Side-chain changes in a minibinder against a NifU domain-containing protein

The target was a NifU domain-containing protein from Desulfobacterales, possibly represented by a single domain.

Target sequence: MENINQLLEGHSQNYREMALQSDQYQPLRDADGYGKRTGQCGDTVEMYLRISNDTIQEVGFQIEGCLNTNACANTLAYMAKGKCMDDAWNLTSSHIIDYLETLPPHENHCADLACGAFYLALKNAQDHKQTPWKKQYQRSVPL

Starting minibinder sequence: SLLEVMKKRLLKIFLRMSFRRLKKFGEKRGIDFSSLSRDSITAEQLDDLFKKHNISFDEAAEEILTR

Structure prediction before any mutation:
Amino acid sequence: MENINQLLEGHSQNYREMALQSDQYQPLRDADGYGKRTGQCGDTVEMYLRISNDTIQEVGFQIEGCLNTNACANTLAYMAKGKCMDDAWNLTSSHIIDYLETLPPHENHCADLACGAFYLALKNAQDHKQTPWKKQYQRSVPL
Amino acid sequence: SLLEVMKKRLLKIFLRMSFRRLKKFGEKRGIDFSSLSRDSITAEQLDDLFKKHNISFDEAAEEILTR
Repeated sequence: MENINQLLEGHSQNYREMALQSDQYQPLRDADGYGKRTGQCGDTVEMYLRISNDTIQEVGFQIEGCLNTNACANTLAYMAKGKCMDDAWNLTSSHIIDYLETLPPHENHCADLACGAFYLALKNAQDHKQTPWKKQYQRSVPL
Repeated sequence: SLLEVMKKRLLKIFLRMSFRRLKKFGEKRGIDFSSLSRDSITAEQLDDLFKKHNISFDEAAEEILTR
């Protein structure tokens, strides 16, 4: 029952830290960008972005998935914070995979899922920037 | 101990995160998980249920949390 260390056996330090992070990034109330993506396996990632001066100030997320999905989402959030939106579009699942080092190759779709939700959130934020009057009629999803 | 408290909190969070996978795991094995709630599920409830059906909790947790 208490064999969480067994689940992490053979993984890199980066993976262990990102897989176990459980309360660092949370849904953001009144986020500037929101994206949700569901994978073929039914796992989901929801991304929330707070943006000021075209720079990502905060990243939040919720997932329905596994430890690998959590590790990927945490890694992406870590990399995205502080980036301007133009640079943030350059973040890829390969960056996540390389950082984690020990993500099992058959779980690479978890990185793709996190990136997919992130790109949807970036597009949503970009759309709000271009048409700010629509922000009054679209609400960010709290929780 | 503090370490054990932290482990229980993490496990509860991960079970809630993987609740759909938990339900699917039971569905494949003919186990009725309809009495479980994502918001109130505990590791103890799940362990009791797995014991009743002769399922190793550690092996099930590995499948649910890493697959």

All structures and effects on binding described here came from computation, and none was measured.

The first variant, M17D, had lower predicted affinity than the starting design. Met17, in the binder's first helix, had rested against target Ile63, Cys66 and Asn70 and shared a main-chain hydrogen bond with Gly65. With aspartate there, the binder could not be placed reliably, perhaps because a short, charged side chain is costly to bury on a partly nonpolar surface. The starting sequence remained the working design.

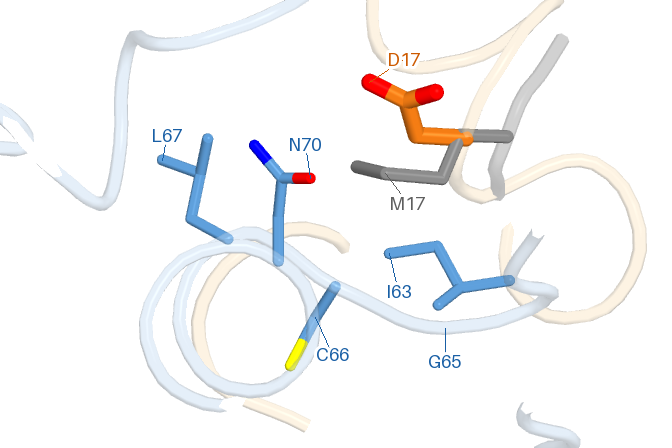
M17D laid onto the earlier pose beside target Ile63, Gly65, Cys66 and Asn70, with the old side chain gray, the new one orange and target residues blue. In every panel, a dashed line is a polar contact in that particular model; a bond that most other predictions lack is treated as absent in the text.

Adding L10A was expected to make binding no different. Binder Leu10 had only grazed target Leu20 and Ser22, and alanine still grazed Ser22, so the larger side chain probably contributed little in this pose. The change was not kept.

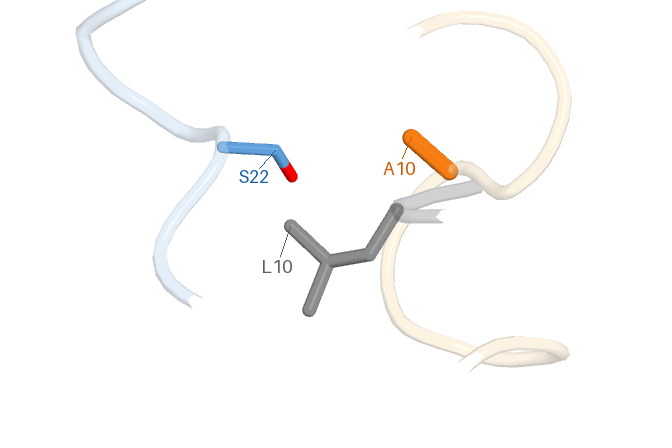
L10A near target Ser22, with the old binder laid onto the new pose.

Swapped into the working design, L65V left predicted binding about the same and was set aside. Leu65, in the binder's third helix, had lain against target Leu7 and Leu67, with a main-chain hydrogen bond to the latter, whereas valine merely brushed Ile4 and Leu67. The binder shifted, however, and new contacts, including a salt bridge from its Lys12 to target Asp23, may have offset the loss.

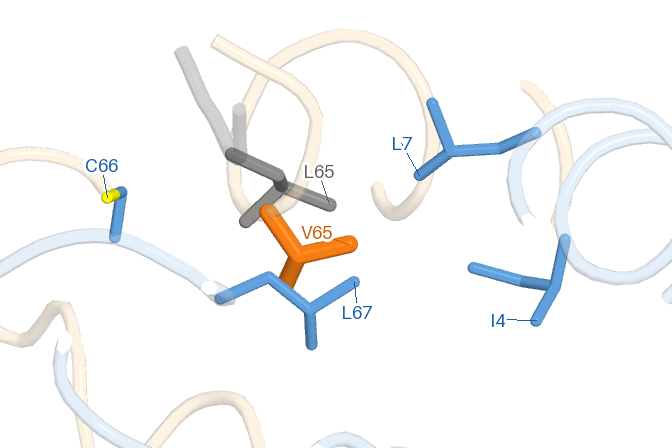
L65V with target Ile4, Leu7, Cys66 and Leu67.

The M17I change was computed to favor binding and entered the working design. Isoleucine retained the contacts with target Ile63 and Asn70 and the bond to Gly65, but not the contact with Cys66. As the pose moved, binder Arg9 and Ile13 replaced Phe14 against target Leu20, and binder Lys12 paired with target Asp23. A compact, branched hydrophobic residue may have seated the helix better than flexible methionine did.

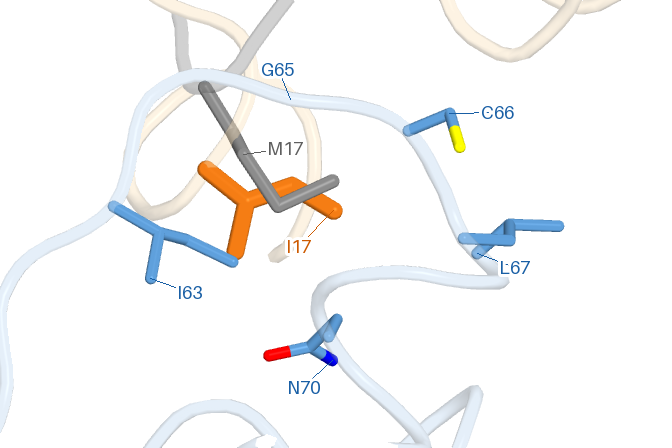
M17I among target Ile63, Gly65, Cys66, Leu67 and Asn70.

The variant combining L3M and D58Y had predicted affinity similar to that of the working design and was not retained. Binder position 3 touched target Met1 with either side chain. Binder Asp58 had contacted target Met1 and Asn3 and hydrogen-bonded to the Met1 backbone, while tyrosine lay against Asn3 and Leu7, possibly an even exchange of polar for nonpolar contact.

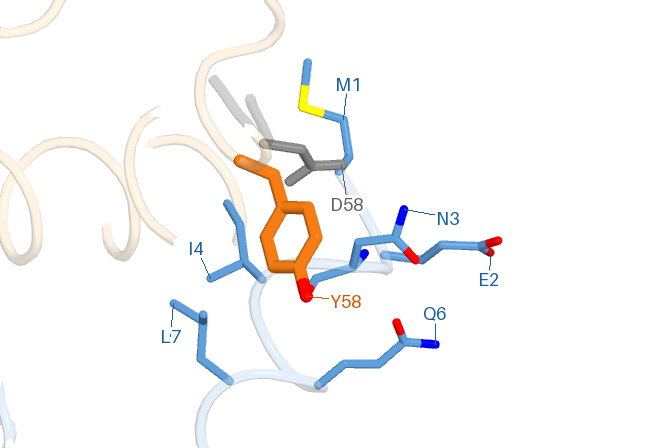
D58Y beside target Met1, Asn3, Leu7 and their neighbors.

Introducing L3Y with I17M was expected to weaken binding, and neither was kept. Binder Tyr3 lost the contact with target Met1 and only skimmed Asn5. The restored Met17 added target Cys66 and Leu67, but the pose shifted, separating binder Arg9 and Ile13 from target Leu20 and breaking the bridge from binder Lys12 to target Asp23. This resembled a reversal of M17I, although tyrosine may have contributed.

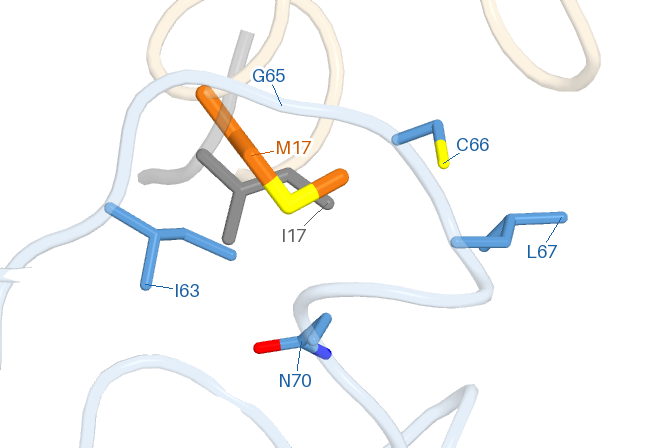
I17M with target Ile63, Gly65, Cys66, Leu67 and Asn70.

Placed in the working design, M6L and R16K boosted modelled binding and were carried forward. Binder Leu6 exchanged target Met1 for Ile4 while keeping Leu8 and Leu20, forming an aliphatic cluster. Binder Lys16 gave up arginine's hydrogen bonds to the backbone of target Ser22, Tyr25 and Phe61, but leaned on Ser22, formed a salt bridge with Asp23 and kept the bond from its own backbone to Gln62. Either change could have supplied the gain.

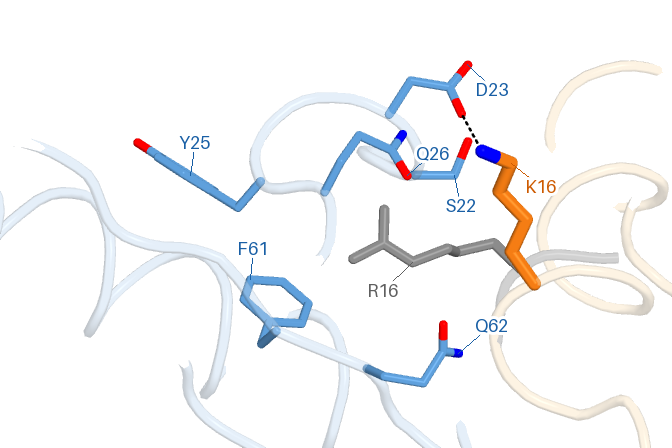
R16K with target Ser22, Asp23, Tyr25, Gln26, Phe61 and Gln62.

Together, I17M, R38K and F57Y were predicted to be strongly unfavorable and were discarded. Binder Met17 again reached target Cys66 and Leu67, and Lys38, in a binder loop, paired with target Glu64. Yet binder Tyr57 lost phenylalanine's contacts with target Met1 and Ile4, and binder Leu6 left its hydrophobic cluster. These losses plausibly outweighed the new salt bridge, though no single change could be blamed.

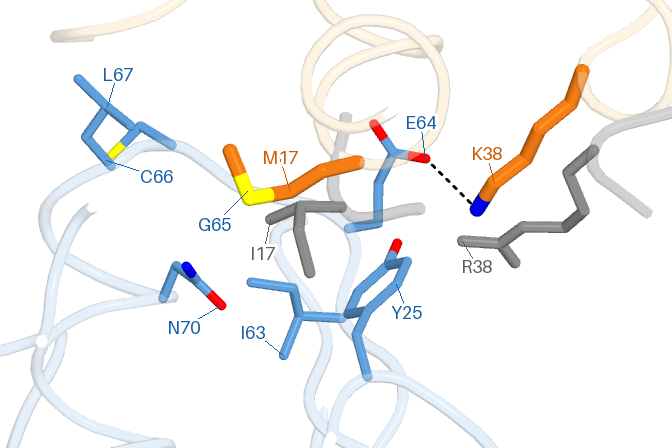
I17M and R38K near target Ile63, Glu64, Cys66, Leu67 and Asn70.

Variant F19Q had lower computed affinity, so Phe19 stayed. Both binder residues hydrogen-bonded to target Glu64 through their backbone. Nearby, binder Lys16 lost its bond to target Gln62, while it and binder Ile17 gained contact with target Tyr25. The contacts at position 19 itself did not explain the decline.

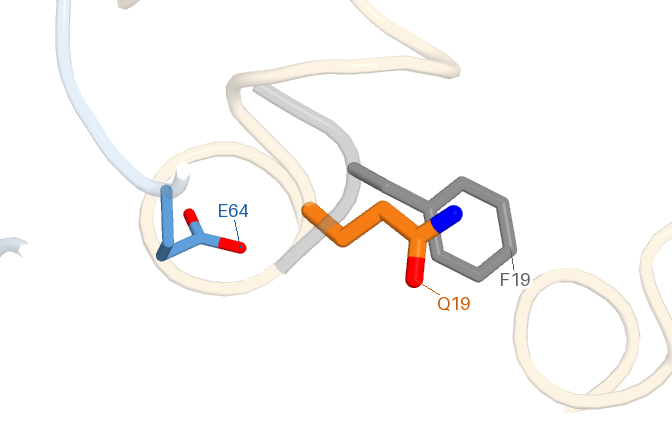
F19Q beside target Glu64.

Adding L3Y and E62I was expected to tighten binding, and both joined the working design. Binder Glu62 had made no lasting contact, whereas isoleucine settled against target Glu2, Gln6 and Leu7. Binder Tyr3 and Asp58 now engaged target Ile4, and binder Leu10 reached target Leu7. More nonpolar surface facing the target's N-terminal helix was a reasonable explanation, but E62I was never tested alone.

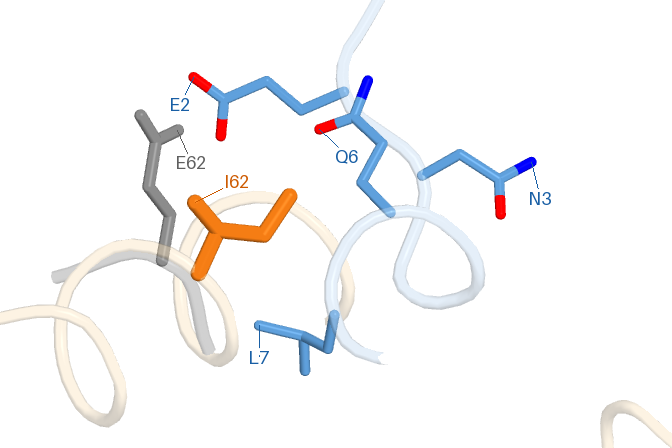
E62I with target Glu2, Asn3, Gln6 and Leu7.

Swapped in together, K8N, F19M and R29K impaired predicted binding and were dropped. Binder positions 8 and 29 had no stable contact before or after, and the backbone of Met19 bonded to target Glu64, which Phe19 only brushed in this working design. The cost may have been indirect, since binder Lys16 lost its bridge to target Asp23 and binder Glu59 parted from target Glu2.

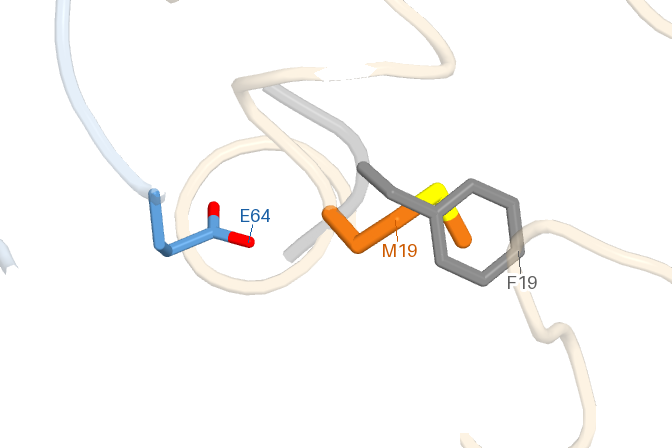
F19M beside target Glu64.

The modelled effect of I13L was favorable, and it was adopted. Binder Ile13 had contacted target Leu20, while leucine covered both Leu20 and Ser22. Binder Arg9 also gained a hydrogen bond to the backbone of target Leu20. Since the two side chains are isomers, the benefit probably came from shape, with leucine branching farther from the helix.

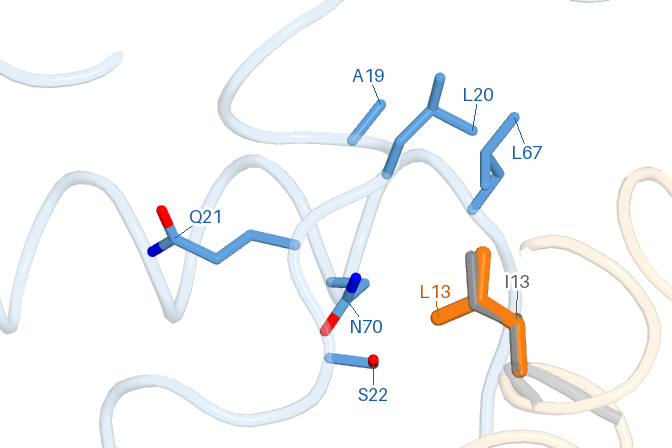
I13L among target Ala19, Leu20, Gln21, Ser22, Leu67 and Asn70.

Variant N54G was similar to the working design in predicted affinity and was not taken further. Neither asparagine nor glycine at this binder loop position made a persistent contact with the target, consistent with a site outside the interface.

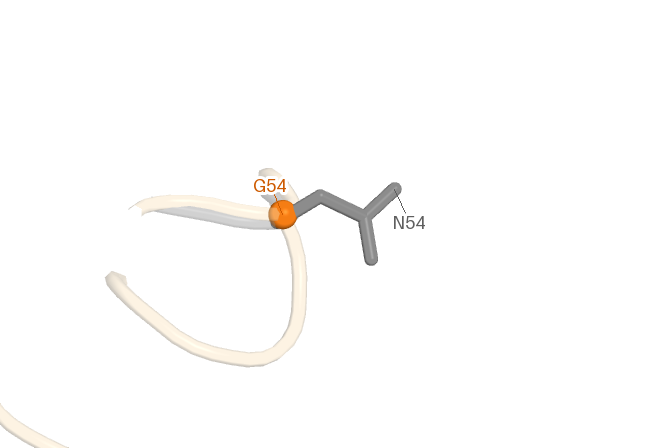
N54G, with no target residue near enough to be drawn.

Combining Y3I, L6F and F57Y was expected to make binding weaker, and the working design stood. Binder positions 3 and 57 both lost their hold on target Ile4. Binder Phe6 touched target Asn3 and Ile4 but no longer Leu8 or Leu20. New contacts from binder Ile17 and Leu65 to target Leu67 apparently could not compensate for the disturbed cluster, though the individual effects remained unresolved.

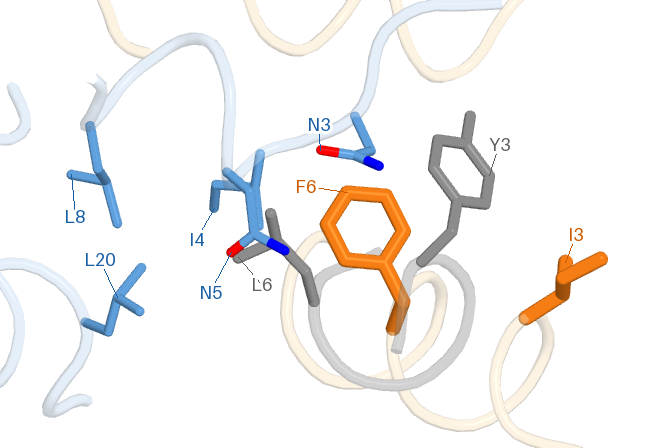
L6F and Y3I with target Asn3, Ile4, Asn5, Leu8 and Leu20.

Introduced into the working design, I17N and R21L reduced computed binding and were rejected. Binder Asn17 preserved the contacts with target Ile63 and Gly65 and hydrogen-bonded to Asn70. Binder Leu21, however, lacked arginine's salt bridge to target Asp43 and its close fit against Gly65 and Cys66, and binder Lys16 lost its bridge to target Asp23. Lost charge pairing, greater polarity at position 17, or both could have been responsible.

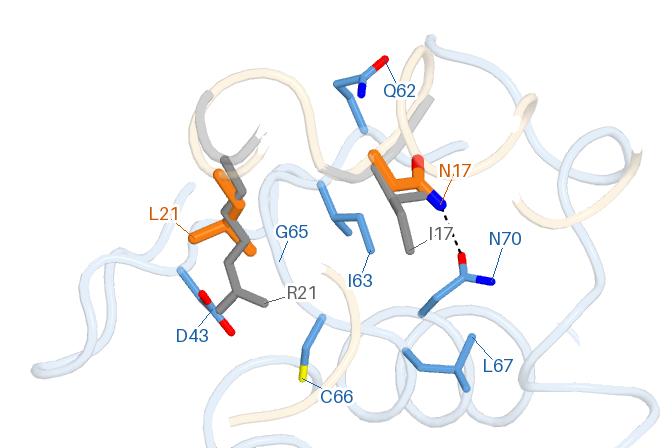
I17N and R21L near target Asp43, Ile63, Gly65, Cys66 and Asn70.

The set F14I, L15I and S56N was predicted to favor binding and was carried forward. None of these binder positions held a steady contact before or after, and the bridge from binder Lys16 to target Asp23 disappeared. The contacts therefore did not explain the gain, which also cast doubt on that bridge as the cause of earlier declines.

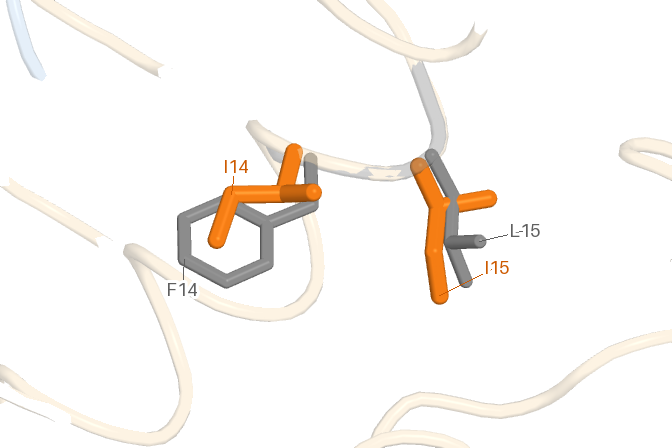
F14I and L15I, with no target residue near enough to be drawn.

The variant with K7A and R9K had much the same predicted affinity and was not kept. Binder position 7 only grazed target Ile4 in either form. Binder Lys9 still lay against target Leu20 but lacked arginine's hydrogen bond to its backbone, suggesting that this bond mattered little.

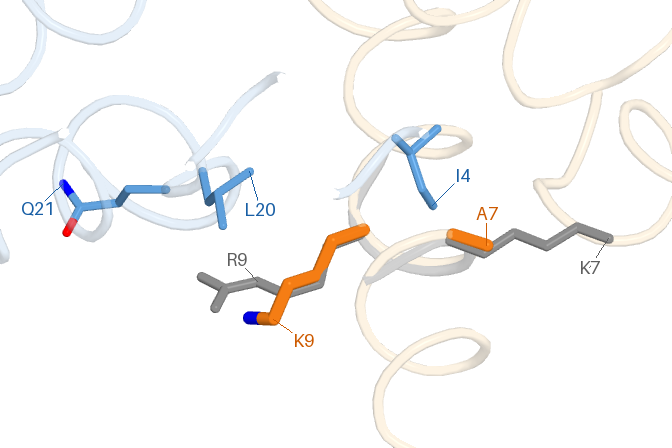
R9K and K7A with target Ile4, Leu20 and Gln21.

The best design overall carried L3Y, M6L, I13L, F14I, L15I, R16K, M17I, S56N and E62I. It was predicted to bind far better than the starting design, and its interface was modelled with confidence.

Final sequence: SLYEVLKKRLLKLIIKISFRRLKKFGEKRGIDFSSLSRDSITAEQLDDLFKKHNINFDEAAIEILTR

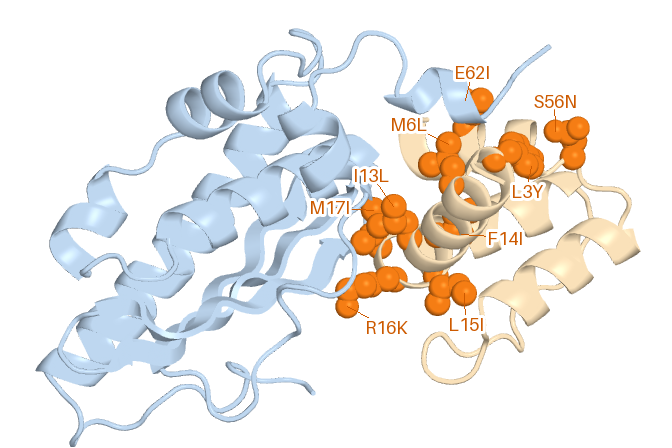
The whole final complex, with the target pale blue, the binder pale orange and side chains that differ from the start as orange spheres.

Overall, the predictions favored a binder that covered target Ile4, Leu7, Leu8 and Leu20 with well-fitted, largely nonpolar side chains, supplied here by Tyr3, Leu6, Leu10 and Leu13 in the first helix and Phe57 and Ile62 in the third. The clearest preferences, each isolated by a single change, were for leucine at binder position 13, against target Leu20 and Ser22, and isoleucine at 17, against target Ile63 and Asn70. Beside these, binder residues 16 to 21 hydrogen-bonded to target Gln62, Glu64 and Gly65, mostly through their own backbone, and binder Arg21 and Arg38 offered positive charge to target Asp43 and Glu64, respectively. Phenylalanine was preferred at binder position 19, while Lys16, Ile14, Ile15 and Asn56 were supported only in combinations.

The predictions argued against aspartate or a return to methionine at binder position 17, and against glutamine at 19. Less certainly, because the changes came in groups, they disfavored phenylalanine at 6, asparagine at 17, leucine at 21 and tyrosine at 57. Variants that gained contacts elsewhere while the binder's first helix lost its grip around target Leu20 were repeatedly predicted to bind less well.